The site on this bacterial DUF1801 domain-containing protein posed a mixed chemical problem: exposed aromatic and methionine side chains lay beside polar loops and a cluster of basic residues, so a binder had to cover nonpolar surface while satisfying charges and backbone groups. Binding was judged from how the interfaces of predicted structures were rated, so structures and outcomes alike were computed, not measured.

Target: MDAFMMGLTEKEEAIISRLANSALDLSRDIREDVKWNALCYFKGDCAFVGIMPYKKYISVIFDRGVELDDTDNVLEGKGHTMRHIKIRCLEDLKEKNIGSYIAQSYELKEID

Starting antibody Fv: VH: QVQLVQSGAEVKKPGSSVKVSCKTSGGSFSNYDTNWVRQAPGQGPEWMGRVIAAMGFTNYAQKFQGRITITADKSTSTAYMELSSLTSEDTAIYYCARGGDGTNRFAFDYWGQGTLVTVSS VL: QSVLTQPPSASGTPGQRVTISCSGSSSNIGDNDVNWYQHLPGTAPKLLMSSDDKRASGVPARFSGSKSGTSASLAISGLRSEDEADYYCASWDSSSDDLVFGGGTKLTVL

In silico complex, binder last:
């Protein structure tokens, strides 16, 4: 965790903390895995959201993004199934309704 | 020392597929993205895509969408890139490269030796 | 045609300072780091500069990088014959979600 946060600005840390809480608050059983370039949240063995910092934005990544209901028209990406949402500031968290997409992605992974 | 070792050169016919391997040794595999870059004769490098070995998430360049599959096997520390529907324009040297950490993810400090793929009729 | 624009060639004599430009847009260089690669024929590209102005491990101090707006520059002072190579800039493009490269600059040491 500490290595992942090193080199991030205070703004980036605030955004990532809000995203992390949006994921962790969905269930008590969510596992966090921290890699050197990504923060990932798992339902069982299945990642439902990835958080990757870029220079001027944070990319929130959904492997089954095409199955999410994009009522806010904020999903980006050209892959078969993967989509992402770019977060550039704290206001984007609310304006892009990121919590809804994270919650939807979590629910997709209940398929055992 | 970190090393990325790729599979050997291949000669392919148009319409076929190629699968290139990239094994990481001497360092972490799962903590970094594996990127694929190719360079055709007389051209600059061209990014094809990446796989995040820890999550299995992939990101493909628009040009290759629909023809490319990038995968990772943590148990062997090996990434793979498969390119289908080959044409003569796909003749190039294919490289794997290790992404950096954090916001430096596209600073590729370690590269494989390259795999020449020749597509000819 | 390359997304990032570089001069196709540059030249200098030993001891000179040369610069190589790289021009992009707000969605690549303006929004993301610039990395530079040195490429010798028959080998893989070698990371030269990262994060606009950080030298990679083992790179001599005579190499330096800078960025202003949507343009970047690589400078080589004290030019040596071993610096003769192709040089490529690269940057993530946040609008296309691609890593984009320049077309390359062939540096000749006279």
């Amino acid at each position: 965790m500490d290595a992942f946060m090193m080199g991030l600005t205070e703004k980036e840390e605030a955004i990532i903390s809000r995203l992390a809480n949006s994921a962790l608050d969905l269930s008590r059983d969510i596992r966090e895995d921290v890699k050197w370039n990504a923060l990932c949240y798992f339902k069982g063995d299945c990642a439902f959201v990835g958080i990757m910092p870029y220079k001027k934005y944070i990319s929130v990544i959904f492997d089954r993004g095409v199955e999410l209901d994009d009522t806010d028209n904020v999903l980006e990406g050209k892959g078969h199934t993967m989509r992402h949402i770019k977060i550039r500031c704290l206001e984007d968290l609310k304006e892009k309704n990121i919590g809804s997409y994270i919650a939807q992605s979590y629910e997709l992974k209940e398929i055992d | 020392q970190v090393q990325l070792v790729q599979s050997g050169a291949e000669v392919k016919k148009p319409g076929s597929s190629v699968k290139v391997s990239c094994k990481t040794s001497g360092g972490s595999f799962s903590n970094y993205d594996t990127n694929w870059v190719r360079q055709a004769p007389g051209q600059g490098p061209e990014w094809m895509g990446r796989v995040i070995a820890a999550m299995g998430f992939t990101n493909y360049a628009q040009k290759f969408q629909g023809r490319i599959t990038i995968t990772a096997d943590k148990s062997t520390s090996t990434a793979y890139m498969e390119l289908s529907s080959l044409t003569s324009e796909d003749t190039a040297i294919y490289y794997c490269a290790r992404g950096g950490d954090g916001t430096n993810r596209f600073a590729f400090d370690y590269w494989g030796q390259g795999t020449l793929v020749t597509v000819s009729s | 045609q390359s997304v990032l624009t570089q001069p196709p060639s540059a030249s200098g004599t030993p001891g000179q300072r040369v610069t190589i430009s790289c021009s992009g847009s707000s969605s690549n260089i303006g929004d993301n780091d610039v990395n530079w690669y040195q490429h010798l024929p028959g080998t893989a590209p070698k990371l030269l500069m990262s994060s606009d102005d950080k030298r990679a491990s083992g790179v001599p101090a005579r190499f330096s990088g800078s960025k202003s707006g949507t343009s970047a520059s690589l400078a080589i002072s004290g030019l040596r014959s071993e610096d003769e190579a192709d040089y490529y800039c690269a940057s993530w493009d946040s609008s296309s979600d691609d890593l984009v490269f320049g077309g390359g600059t062939k540096l000749t040491v006279l």

Numbering is sequential along each chain. Binder residues and substitutions are marked VH or VL, and unmarked residues are the target's. Each mutant was compared with the parent, the best design up to that point.

The first mutant was VH D101→W/VH T103→L/VL S94→Y. VH D101 had grazed W36 and N37, VH T103 had rested on P53 and Y54, and VL S94 had met Y57 and hydrogen-bonded through its backbone to K86. Predicted binding was weaker. The larger side chains added packing on N37, L8 and R88, respectively, but VH N31 and VH Y32 came off W36, which may have outweighed the gains.

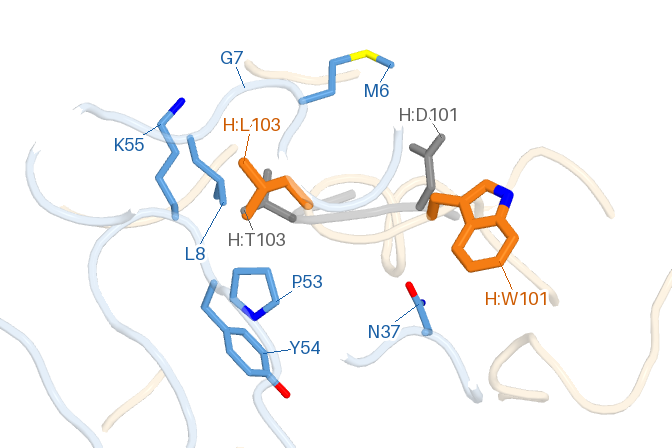
VH T103→L/VH D101→W near N37, L8, P53 and Y54, with old side chains gray, new ones orange and target residues blue. In every panel, a dashed line is a polar contact in that particular model; only those that persist from model to model count as bonds in the text.

In VH Y32→L/VH M55→V/VL S94→E, the outgoing residues had packed against W36, C40 and Y57, respectively. This mutant was predicted to bind worse. VL E94 formed a salt bridge with R88, but VH L32 and VH V55 hardly reached the target, suggesting that the new ion pair did not make up for lost packing.

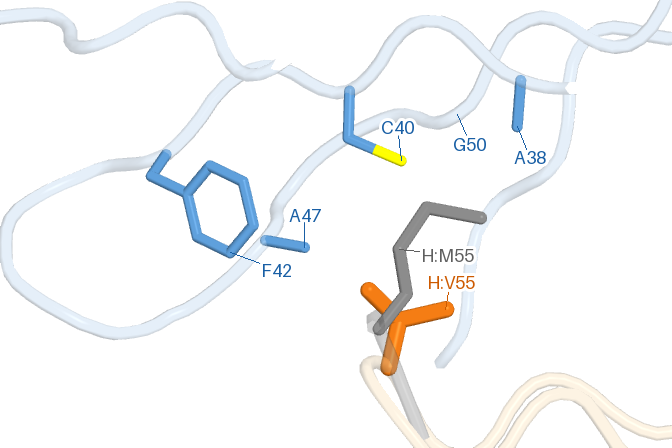
VH M55→V beside C40, F42 and A47.

VH Y32→W/VL D31→Y/VL D33→Y replaced a tyrosine lying on W36 and the aspartates paired with R88 and K55. Predicted affinity decreased. VH W32 still met W36, VL Y31 hydrogen-bonded to R88 and VL Y33 lay against K55. Although VL D52 took over the pairing with K55, removing acids from this basic patch was a plausible cost.

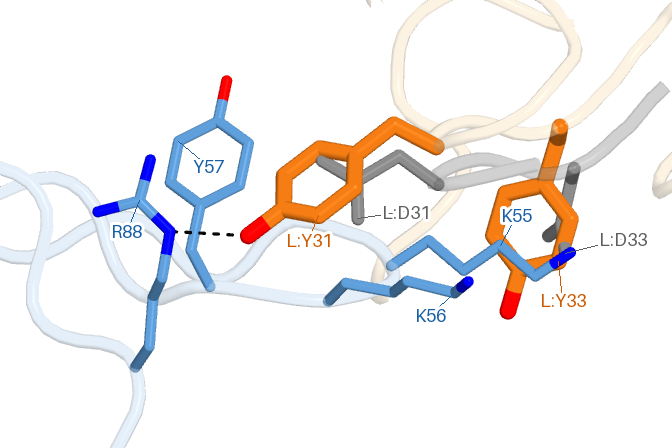
VL D31→Y/VL D33→Y among K55, K56, Y57 and R88.

VL D97→E lengthened an aspartate that had hydrogen-bonded to H84 and paired with K86, close to the like charge of E76. By the model, the mutant was less likely to bind. The glutamate kept H84 but lost the K86 salt bridge, so the shorter side chain probably placed the carboxylate better.

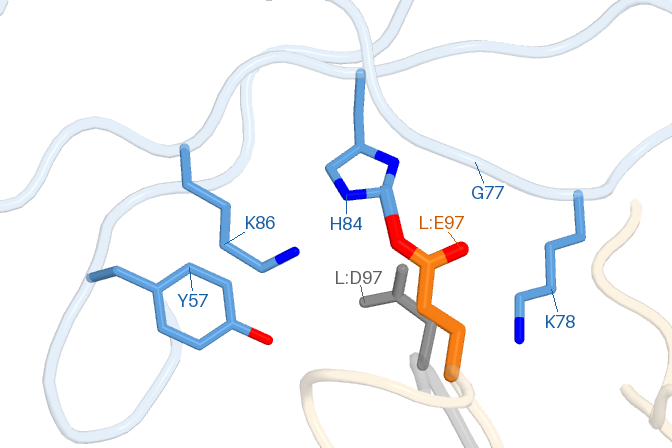
VL D97→E near H84 and K86.

VH Y32→V/VH T58→W/VH G102→L/VL D97→S altered a contact with W36, a glancing one with M82, a backbone hydrogen bond to W36 and the link to H84 and K86, in that order. Predicted binding was far weaker. No reliable complex emerged, so crowding at the former glycine and loss of the acid remained only possible causes.

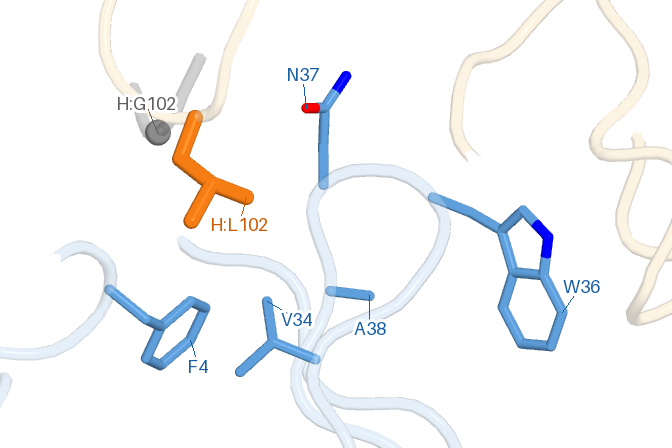
VH G102→L near V34, W36 and N37.

The next mutant was VH R50→M/VH M55→T/VH R105→W/VL N32→F. VH R50 had hydrogen-bonded to Y54 and VH R105 to the backbone of N37 and P53, while VH M55 had touched C40 and VL N32 had skimmed K55 and Y57. It was predicted to bind much worse. The model could not place it with confidence; losing the arginines' hydrogen bonds may have contributed.

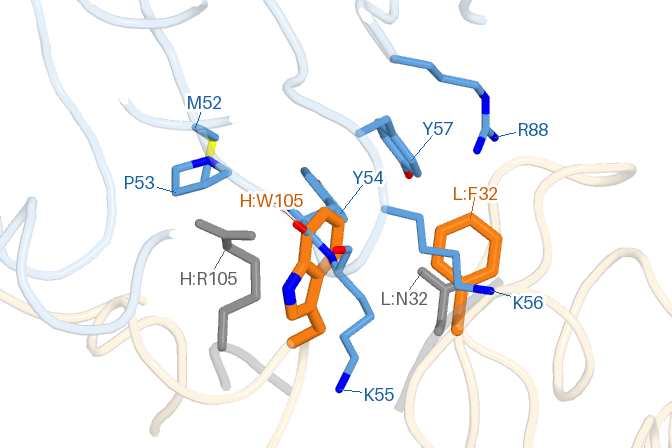
VH R105→W/VL N32→F laid onto the parent's pose, near P53, Y54, K55 and Y57.

VL N32→Q extended that same asparagine, which had made little contact with K55 and Y57. Predicted affinity increased, and the mutant became the parent. The glutamine packed against K55 and hydrogen-bonded to its backbone, presumably because the extra methylene brought the amide within reach. Elsewhere, VL D98 paired with K78, while VL G30 lost its bond to K56.

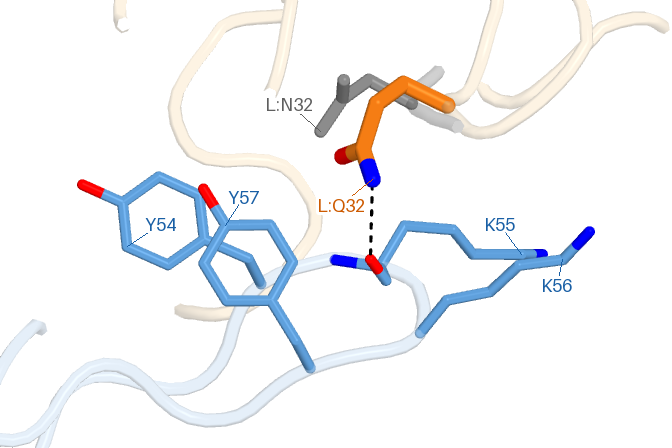
VL N32→Q beside K55 and Y57.

VH I52→F/VH D109→I/VL Q32→N/VL S94→D reversed that substitution at K55. VH I52 had packed on M52, VH D109 had lacked a steady contact, and VL S94 had touched Y57, K86 and now R88. Predicted affinity fell sharply. VH F52 spread across K35, A38, C40 and M52, but VL N32 lost the K55 backbone bond, and neither VL D94 nor VL D31 stayed bonded to R88. These polar losses probably contributed.

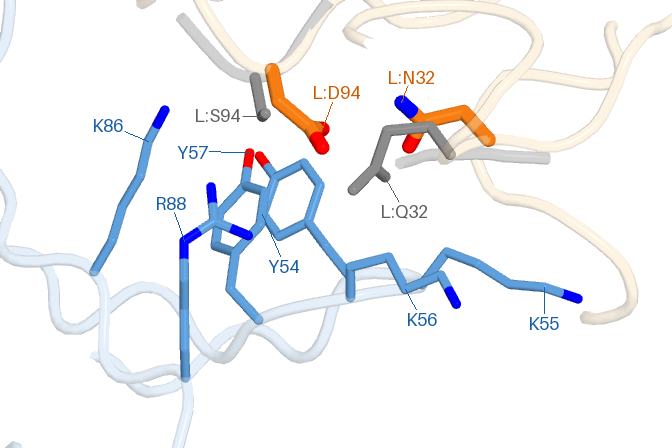
VL S94→D/VL Q32→N near K55, Y57, K86 and R88.

In VH A54→G/VH T103→K/VH N104→F/VH R105→K, the alanine had touched K35, the threonine P53 and Y54, and the asparagine nothing consistently; the arginine had bonded to the N37 and P53 backbone. Predicted binding was stronger, and all four substitutions were carried forward. VH K103 formed a salt bridge with E12 and a hydrogen bond to the G7 backbone, VH F104 packed on M6, and VH K105 kept the P53 bond. VH G54 made little contact. Reaching the target's N-terminal region likely helped, although no substitution was tested alone.

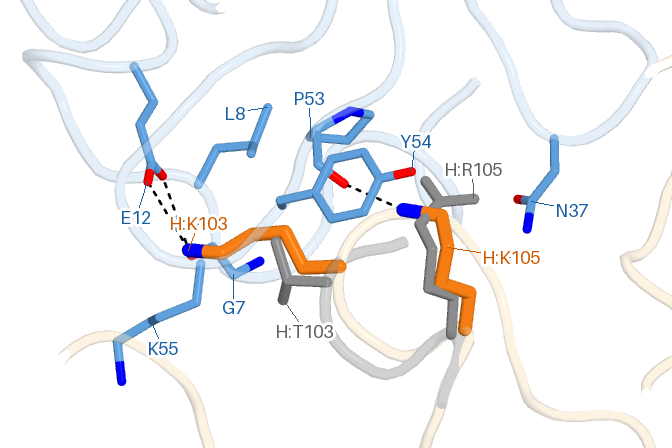
VH T103→K/VH R105→K near G7, E12, N37 and P53.

VH D33→L/VH I52→G/VH F106→L changed residues that had hydrogen-bonded to N37, packed on W36 and packed on Y54, respectively. The mutant was predicted to bind better and became the parent. VH L33 nestled against W36, N37 and M52 and bonded to N37 through its backbone, VH L106 retained Y54, and VH S30 and VH N31 gained hydrogen bonds to K35. The glycine may have made room for CDR-H1 to settle against the target.

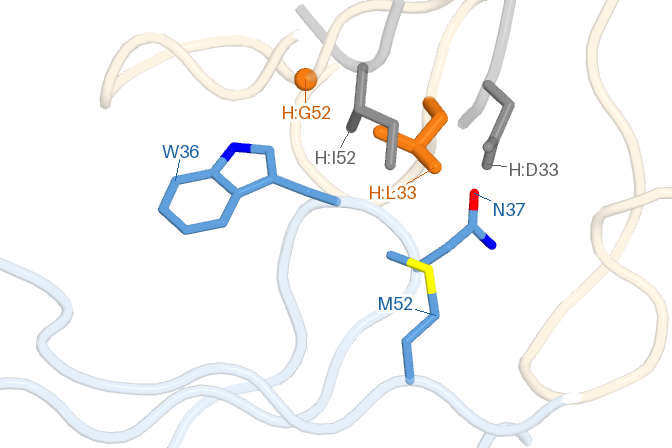
VH D33→L/VH I52→G beside W36, N37 and M52.

In VH S30→N/VH F57→I/VL S94→Y, VH S30 had bonded to K35 and W36, VH F57 had covered M52, I61 and M82, and VL S94 had met Y57 and K86. The model rated this mutant far less likely to bind and found no dependable pose. Because VL Y94 had been accommodated in an earlier complex, the VH changes were the likelier cause, though this remained unproven.

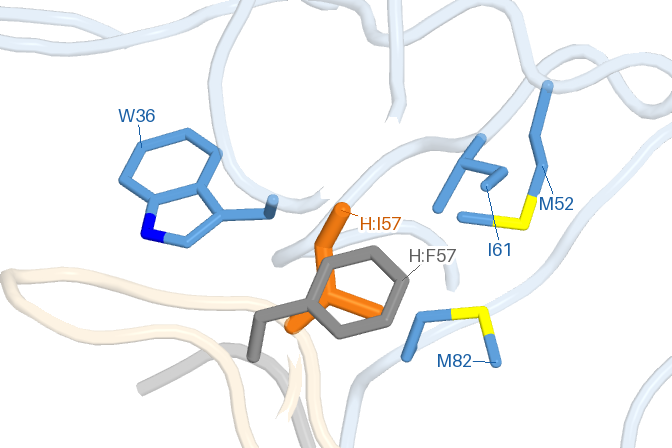
VH F57→I near M52, I61 and M82.

VH Y32→Q/VH A53→I/VH G102→M/VH K103→L replaced a tyrosine against N37, an alanine backbone-bonded to W36, a glycine with only slight contacts and the lysine paired with E12. Predicted binding weakened greatly. VH Q32 hydrogen-bonded to N37 and VH L103 met F4, but VH I53 and VH M102 engaged little or nothing. The E12 salt bridge and the CDR-H1 bonds to K35 disappeared, suggesting that the added bulk had displaced the loops.

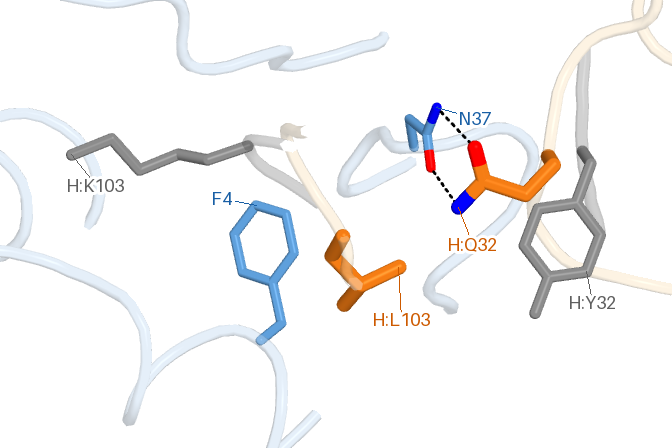
VH K103→L/VH Y32→Q near F4 and N37, with the parent laid onto the mutant's pose.

VH N31→A/VL D52→T/VL S94→G/VL D97→Y affected positions that had bonded to K35–N37, brushed K55, met Y57 and K86, and engaged H84 and K86, respectively. Predicted affinity decreased steeply. Without a trustworthy pose the cause was unresolved, though removing polar side chains from both VH and VL contacts was a reasonable suspect.

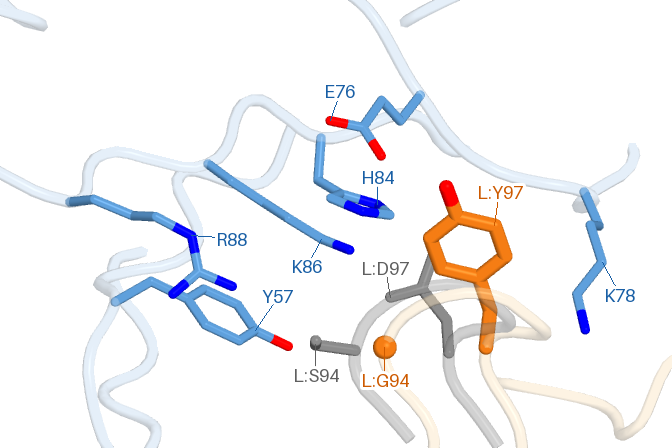
VL D97→Y/VL S94→G laid onto the parent's pose, near Y57, H84 and K86.

VL D31→P removed the aspartate paired with R88. The mutant was predicted to bind worse. The proline only grazed K55 and K56, and VL D33 lost its packing on K55. Loss of the charge probably mattered, as might the proline's restriction of the loop.

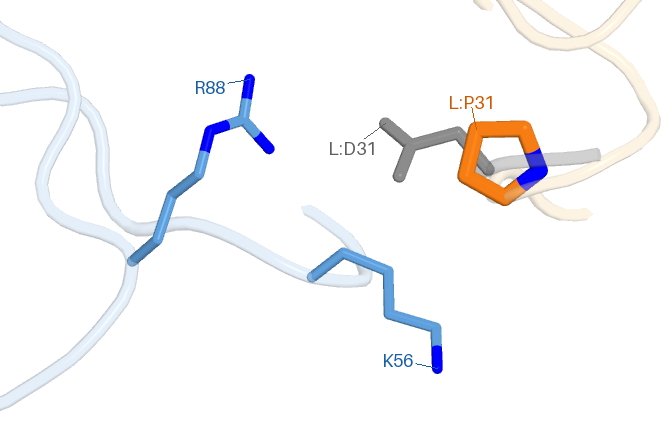
VL D31→P near K56 and R88.

The best design overall carried VH D33→L/I52→G/A54→G/T103→K/N104→F/R105→K/F106→L and VL N32→Q. Its interface was modelled with confidence, and its predicted binding was far stronger than that of the starting Fv.

Final design: VH: QVQLVQSGAEVKKPGSSVKVSCKTSGGSFSNYLTNWVRQAPGQGPEWMGRVGAGMGFTNYAQKFQGRITITADKSTSTAYMELSSLTSEDTAIYYCARGGDGKFKLAFDYWGQGTLVTVSS VL: QSVLTQPPSASGTPGQRVTISCSGSSSNIGDQDVNWYQHLPGTAPKLLMSSDDKRASGVPARFSGSKSGTSASLAISGLRSEDEADYYCASWDSSSDDLVFGGGTKLTVL

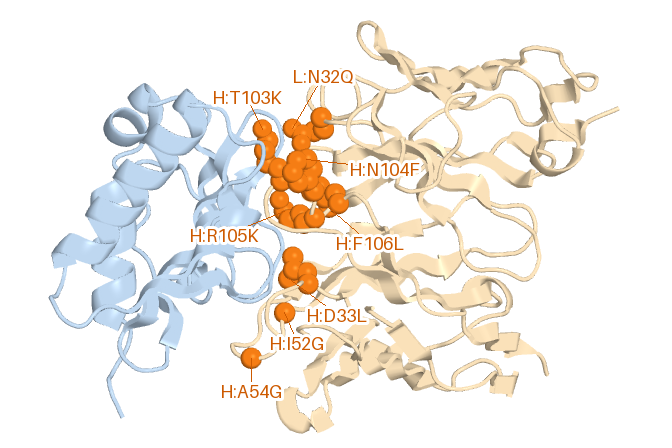
The final complex, with the target pale blue, the binder pale orange and side chains that differ from the start as orange spheres.

The predictions favored acids facing the basic patch: aspartates at VL 31, 33 and 97, opposite R88, K55 and K86, with a glutamine at VL 32 to reach the K55 backbone. Around K35–N37, they favored small polar residues at VH 30 and 31, leucine at VH 33 and glycines at VH 52 and 54. The preferred CDR-H3 offered lysines to E12 and the P53 backbone and a phenylalanine to M6, while VH F57 covered M52, I61 and M82, and VH R50, VH L106 and VL W92 surrounded Y54. Only the preferences at VL 31, 32 and 97 rested on single substitutions; the rest were inferred from combinations or retained contacts. The predictions argued against removing the VL aspartates or lengthening VL D97, and, less directly, against replacing VH Y32 or VL S94 or adding bulk at VH G102.